# Substitutions in a minibinder against a bacterial CheW-like domain

A phenylalanine sits in a proline-rich loop of the target, a bacterial CheW-like domain-containing protein, near strands that carry leucine, valine and isoleucine. The binder is a helical miniprotein of 74 residues. Every complex described here is a model, and every binding outcome is a prediction drawn from those models.

Target sequence: MSAAFQVKKQTTEQLTTFYVDGDLFGIEVMKVQEVAGRPNLFEVPLAPRFVKGLVNLRGQIATAIELREIYAKPEKQDQNQMSVICKIDGNLVSLIVDSIGDVVEVNSSDFEVVPDTIPPQVRRFIKGIYKMNGTLLSVLDLEALAKELSPANETTTNLNN

Starting binder: NSFRKMASGNMFIYYLASPIFPDDEELNELYEEVIKRYAKYEKDPKNKELEEKLMKAMDKVNERLIKVMEEAQQ

Folding the sequences together gives this model.
């Protein structure tokens, strides 16, 4: 590209947003396959508490993840919860959220590190934040979540080596 | 290493599915085949033939699991 044809630089990004216990979260819109109502679940014995079960989504298996458990929020039994369906490292997941927010445009230059006010045990699932008018939008770290979905077994399966 | 990320997620699903329907003999056999092929793949992860065979074994588990889930929902 020559200086005479300088392309208008796009620094904006679109995020699908949703609420978990009143807090606003987002993920890159391109990673969202669809948004739906709370799915019918097949419970998985021995799964971590944040794994609510498996879902058959029109012939595909998805893992249902309760984000309230991931972000250490009180339990909520609410039939009005929604599902954000996305792929994480080739795996289909259904993120269970309280409600769907707007798709927002953010300027990537406004991206900030996770503030210390967010507890350490949940910070690892947050890539960073955007400051909106009067609220924080926390960007989910989908890769960190994918690692939590995969058992790490250094002694029997040796999945890392 | 792209397969390691995909296999980790798929192995999570296979671990979870096995306890769900422990009496389905076909699913148990398919799960054992995934473990066997993963063990071979792990020793030579750049081998595309081993990768493809592991992927196909995983697909068979998913197909059987979907069928069993659909039968349980009727």
């Amino acid at each position: 590209m020559s200086a005479a044809f300088q392309v208008k630089k796009q620094t904006t990004e679109q995020l699908t947003t949703f609420y978990v216990d009143g807090d606003l979260f987002g993920i890159e819109v391109m990673k969202v396959q669809e948004v739906a109502g709370r799915p019918n679940l097949f419970e998985v014995p021995l799964a971590p508490r944040f794994v609510k079960g498996l879902v058959n989504l029109r012939g595909q298996i998805a893992t249902a993840i309760e984000l309230r458990e991931i972000y250490a929020k009180p339990e909520k039994q609410d039939q009005n919860q929604m599902s954000v369906i996305c792929k994480i490292d080739g795996n289909l997941v259904s993120l269970i959220v309280d409600s769907i927010g707007d798709v927002v445009e953010v300027n990537s230059s406004d991206f900030e590190v996770v503030p210390d006010t967010i507890p350490p045990q949940v910070r690892r699932f947050i890539k960073g934040i955007y400051k909106m008018n009067g609220t924080l939008l926390s960007v989910l770290d989908l890769e960190a979540l994918a690692k939590e979905l995969s058992p790490a077994n250094e002694t029997t399966t040796n999945l890392n080596n | 290493n792209s397969f390691r990320k995909m296999a980790s997620g798929n192995m999570f699903i296979y671990y979870l599915a096995s306890p769900i329907f422990p009496d389905d003999e076909e699913l148990n056999e398919l799960y054992e085949e995934v473990i066997k092929r993963y063990a071979k793949y792990e020793k030579d992860p750049k081998n595309k033939e081993l990768e493809e065979k592991l992927m196909k074994a995983m697909d068979k588990v998913n197909e059987r699991l979907i069928k069993v889930m659909e039968e349980a929902q009727q």

Each variant is made from the best design so far, called the template, and compared with it. Substitutions always refer to the binder. The starting design is the first template, and it has no reliable modeled placement on the target.

## 1. Y38E

Y38, in helix 2, has no assignable target contacts. Replacing its ring with an acidic side chain leaves predicted binding about the same. The binder still lacks a settled pose, and the template stays.

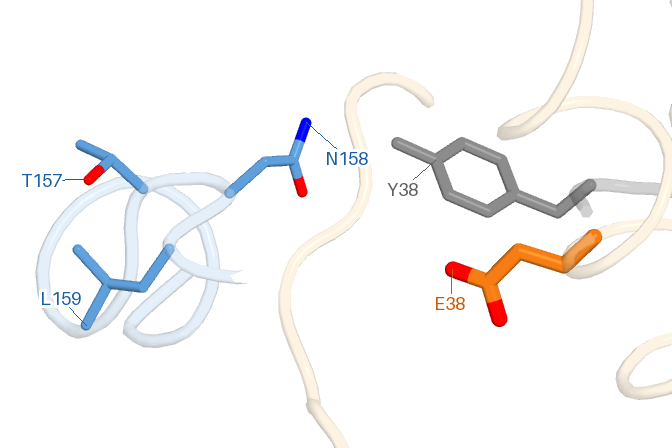
Y38E near target T157, N158 and L159, with the old side chain gray, the new one orange and target residues blue. Dashes in these pictures mark polar contacts in a single prediction; the text goes by what most predictions agree on, which may be fewer bonds.

## 2. F12V/E42N/E70D

These substitutions shrink a hydrophobic residue in helix 1, remove a charge in helix 2 and shorten an acid in helix 3, none with a known partner. Predicted binding is essentially unchanged. No interface takes shape, so nothing is kept.

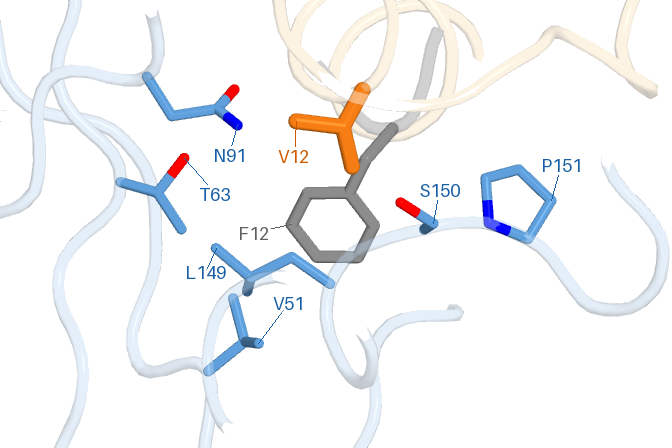
F12V with target V51, T63, N91 and L149.

## 3. F12D/I13K/F21V

Hydrophobic F12 and I13 in helix 1 become charged, and F21 in the following loop becomes smaller. The set is predicted to destabilize the complex and is dropped. Losing nonpolar surface may be the cost, but neither design has a pose firm enough to tell.

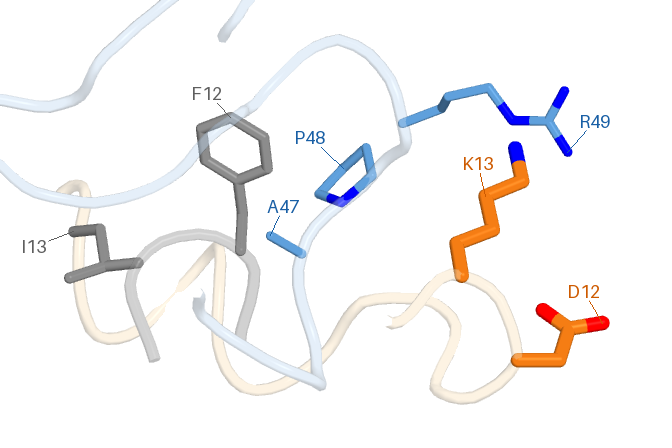
F12D/I13K near target A47, P48 and R49, with the old binder laid onto the new pose.

## 4. F12Y

A hydroxyl is added to the ring of F12, which has no defined partner. Predicted binding holds about level. Tyrosine alone does not settle this binder on the target, and the template stands.

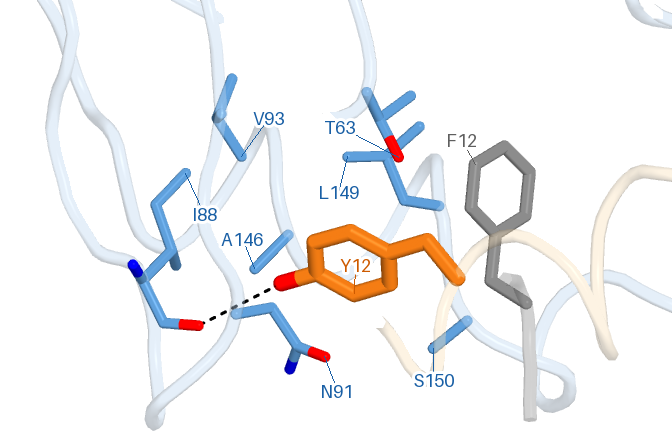
F12Y with target T63, N91, L149 and S150.

## 5. F12V/L65Y/E70W

F12V returns with aromatic replacements for L65 and E70 in helix 3, whose contacts are undefined. Predicted binding is weaker, and the variant is discarded. F12V was part of a neutral set in variant 2, which casts suspicion on the bulky rings, though no contacts confirm this.

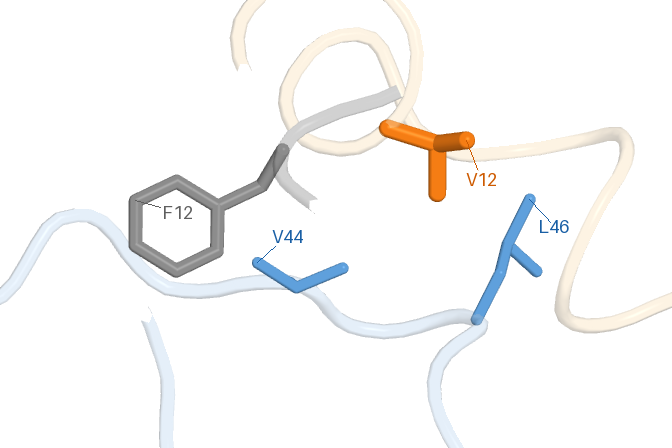
F12V near target V44 and L46, with the old binder laid onto the new pose.

## 6. Q73F

Q73, near the end of helix 3 and without an established contact, becomes aromatic. This substitution is predicted to destabilize the complex, so glutamine stays. The pose remains too uncertain to explain why.

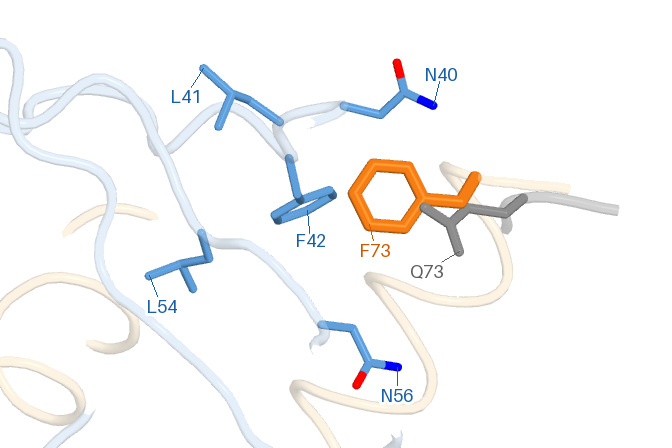
Q73F with target N40, F42, L54 and N56.

## 7. N10Q/F12M/Y14L

Within the still unplaced helix 1, an amide is lengthened and two rings give way to aliphatic side chains. Predicted binding is much stronger, and this variant becomes the template.

The binder now has a credible pose. Its Q10 backbone hydrogen-bonds to target N91, M12 lies against target S150, and L14 makes no lasting contact. More flexible side chains may let the helix seat itself, but no single substitution can take the credit.

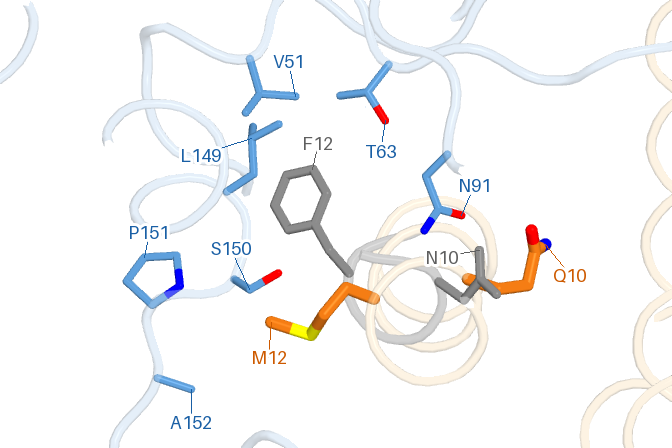
F12M and N10Q with target N91, L149, S150 and P151.

## 8. A17L

A17, in helix 1, only grazes target L54. With leucine here, predicted binding is far weaker, and the template is retained.

L17 does reach target F42 and L54, but binder I13 loses target N91 and binder P19 loses target P45. Q10 trades its backbone hydrogen bond to target N91 for a side-chain one. The larger residue probably props the helix out of position.

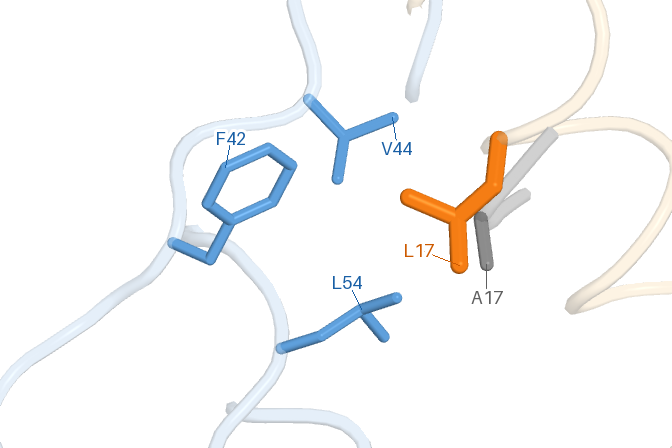
A17L with target F42, V44 and L54.

## 9. K5I/L16I/F21H

In the template, K5 rests on target D89, L16 on target V44 and A47, and F21 on target F42. The combination is predicted to destabilize the complex greatly and is rejected.

No dependable pose survives. Possible causes are the lost charge beside an aspartate, a β-branched residue fitting the helix poorly, and a more polar ring against the target's phenylalanine.

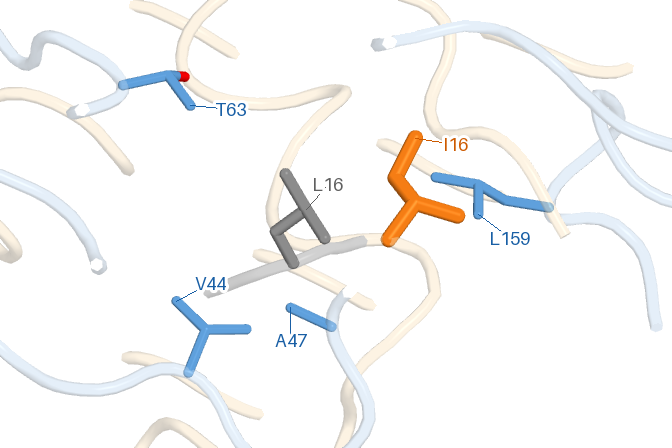
L16I near target V44 and A47, with the variant laid onto the earlier design's pose.

## 10. K5S/M6H/M11I

K5 touches target D89, while M6 lies on target G90 and hydrogen-bonds through its backbone to target N91. M11 has no regular partner. Predicted binding is weaker for this variant, which is set aside.

S5 and H6 keep those contacts, and H6 adds hydrogen bonds to target N91 and the D89 backbone. I11 remains unengaged. However, Q10 again shifts from a backbone to a side-chain bond, and I13 leaves target N91. The added bonds may not repay that rearrangement or the loss of lysine's charge.

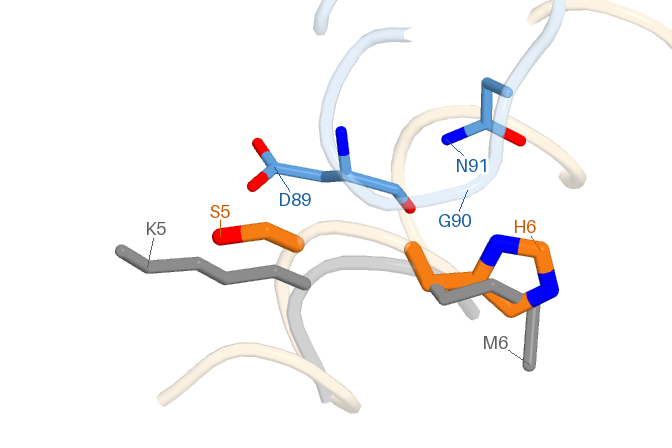
M6H and K5S with target D89, G90 and N91.

## 11. Y15E/A17G/I66V

Y15 has no persistent contact, A17 brushes target L54, and I66 in helix 3 meets target N56, G59 and I61. Predicted binding becomes much weaker, so none of these substitutions is kept. The pose dissolves, perhaps because glycine loosens helix 1, although the other changes could contribute.

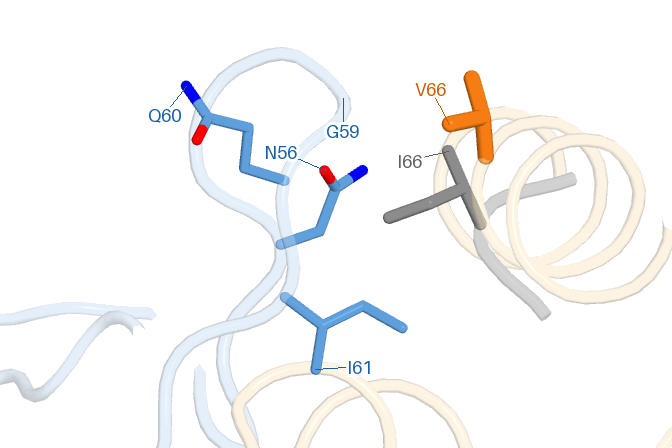
I66V near target N56, G59 and I61, with the variant laid onto the earlier design's pose.

## 12. K5Y/M6F/I35L

Rings replace K5 and M6, which sit against the target's D89–N91 turn. I35, in helix 2, has no stable target contact. Together the substitutions are predicted to destabilize the complex severely, and the template stays. The binder loses its defined placement, possibly because adjacent rings crowd the turn.

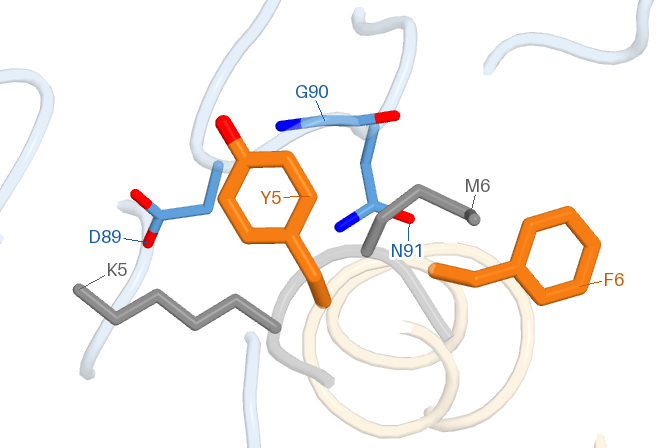
K5Y and M6F with target D89, G90 and N91.

## 13. K5L/A17P/E70D

K5 contacts target D89, A17 lies just within reach of target L54, and E70 hydrogen-bonds to target N56. Predicted binding is far weaker, and the set is abandoned.

The pose is again unresolved. Proline probably distorts helix 1, but the lost lysine and the shorter acid may also matter.

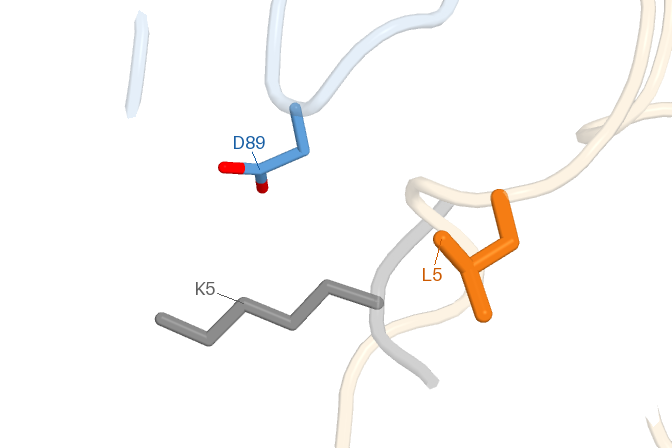
K5L near target D89, with the variant laid onto the earlier design's pose.

## 14. Q10H

Q10 hydrogen-bonds to target N91 through its backbone. Histidine makes little difference to predicted binding, so glutamine remains. H10 bonds to the same asparagine through its side chain, suggesting that either polar residue can serve.

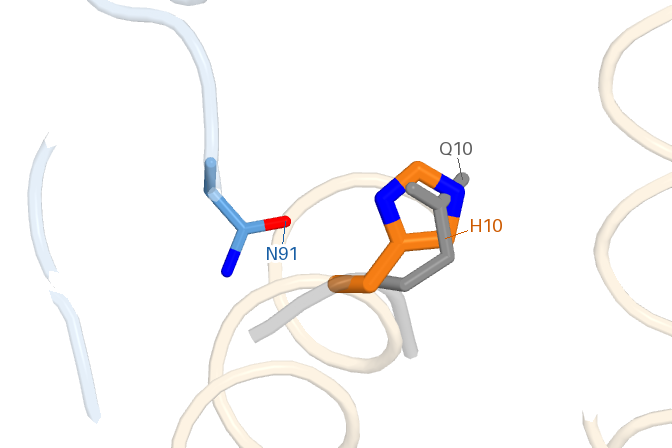
Q10H with target N91.

## 15. P19Q

P19, late in helix 1, rests against target P45. Glutamine is predicted to stabilize the complex, and this variant becomes the template.

Q19 contacts target V44 and L46 and hydrogen-bonds to the L46 backbone. Binder I13 and L16 gain contact with target L54, and L16 also reaches target V51. The Q10 backbone bond and the contact of I66 with target N56 are lost. The benefit plausibly comes from an amide that pairs with exposed loop backbone, along with better seating of the helix.

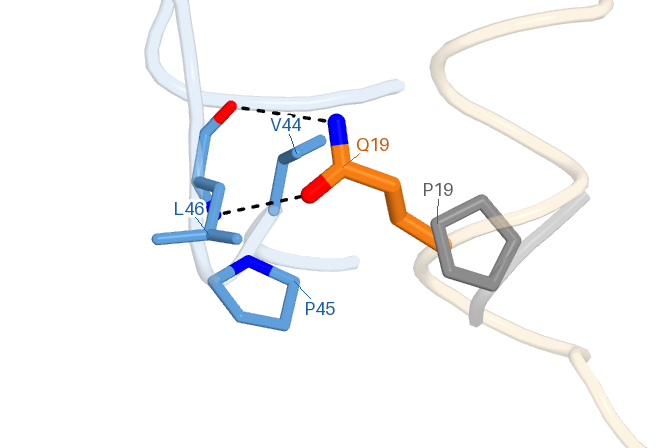
P19Q with target V44, P45 and L46.

## 16. M11Q/Q19I/M69A

M11 has no consistent partner, Q19 holds the target loop at V44 and L46, and M69 in helix 3 spans target F42, L54, N56 and I61. Predicted binding is much weaker, leaving the template in place.

No reliable pose remains. Isoleucine cannot make the glutamine's hydrogen bond, and alanine cannot fill the methionine's space, so either loss could be responsible.

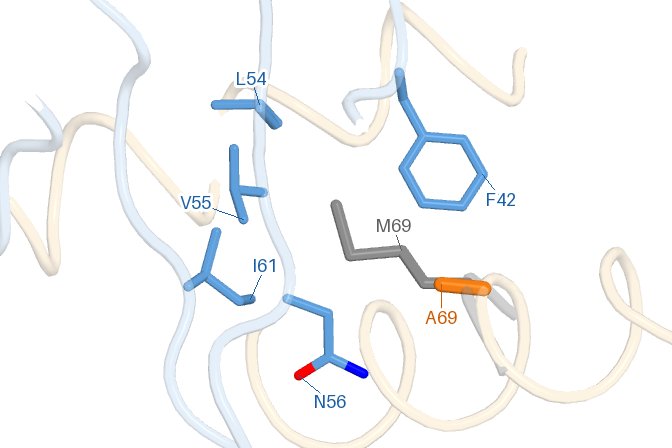
M69A near target F42, L54, N56 and I61, with the variant laid onto the earlier design's pose.

## 17. Q19G/Y38G/L65Y

Q19 bonds to the target L46 backbone, Y38 has no lasting target contact, and L65 leans on target I61. The set is predicted to destabilize the complex sharply and is not kept.

The binder no longer docks consistently. The glycines remove the amide and may weaken two helices, while tyrosine may be too large beside target I61.

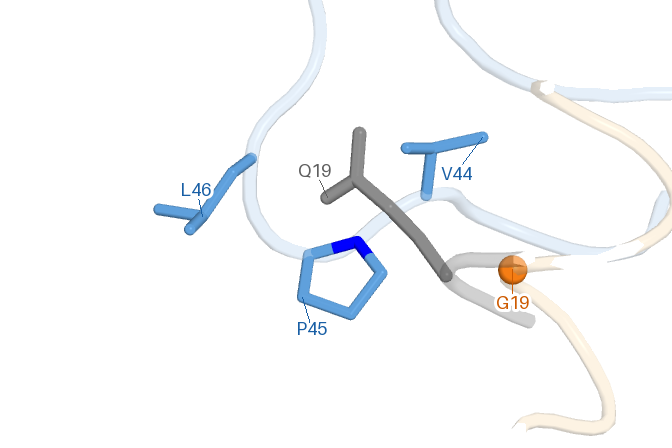
Q19G near target V44, P45 and L46, with the variant laid onto the earlier design's pose.

## 18. M6K/M12Y/I66V

M6 touches target G90 and N91, M12 now sits on target P48 and L149, and I66 meets target G59 and I61. Predicted binding is stronger, and all three substitutions carry forward.

K6 and V66 preserve their predecessors' contacts, while Y12 lies along target L149, S150 and E154. Binder Q19 picks up target P45 and binder Y38 reaches target P151, although binder N62 leaves target I61.

Tyrosine may suit this partly polar surface, and lysine may benefit from nearby target D89, but neither is tested alone here. Y12 made no difference in variant 4, so any benefit probably depends on the rest of the design.

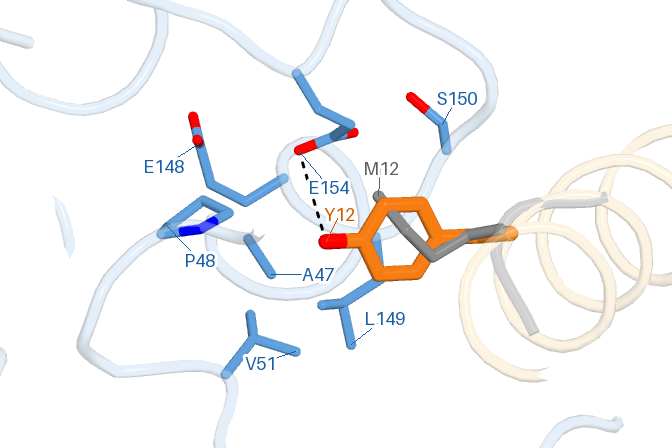
M12Y with target P48, L149, S150 and E154.

## What this target wants

Variant 18 is the best design, with a confidently modeled interface and much stronger predicted binding than the start. It carries M6K/N10Q/F12Y/Y14L/P19Q/I66V.

Final binder: NSFRKKASGQMYILYLASQIFPDDEELNELYEEVIKRYAKYEKDPKNKELEEKLMKAMDKVNERLVKVMEEAQQ

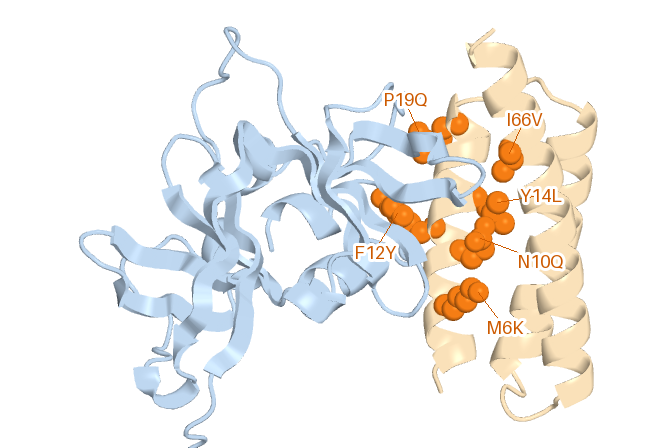
The final complex, with the target pale blue, the binder pale orange and side chains that differ from the start as orange spheres.

The predictions favor a nonpolar center covering target F42, V44, V51, L54 and I61. Helix 1 supplies aliphatic I13, L16 and I20, the loop adds aromatic F21, and helix 3 brings L65, V66 and the long M69.

At the edges, they favor polar groups. Binder Q19, the only gain isolated to one substitution, offers an amide to the target L46 backbone. K5 sits by target D89, and the backbones of K6 and Q10 bond to target N91. Binder Y12 covers target L149, S150 and E154.

The predictions argue against leucine in place of the small A17 and, from the unplaced starting design, phenylalanine at position 73. Evidence from combined substitutions also discourages replacing K5, shrinking M69, removing the Q19 amide, putting tyrosine at position 65, or introducing glycine or proline into the helices. Added contacts can accompany weaker predicted binding, so each should be weighed against what the rest of the interface loses.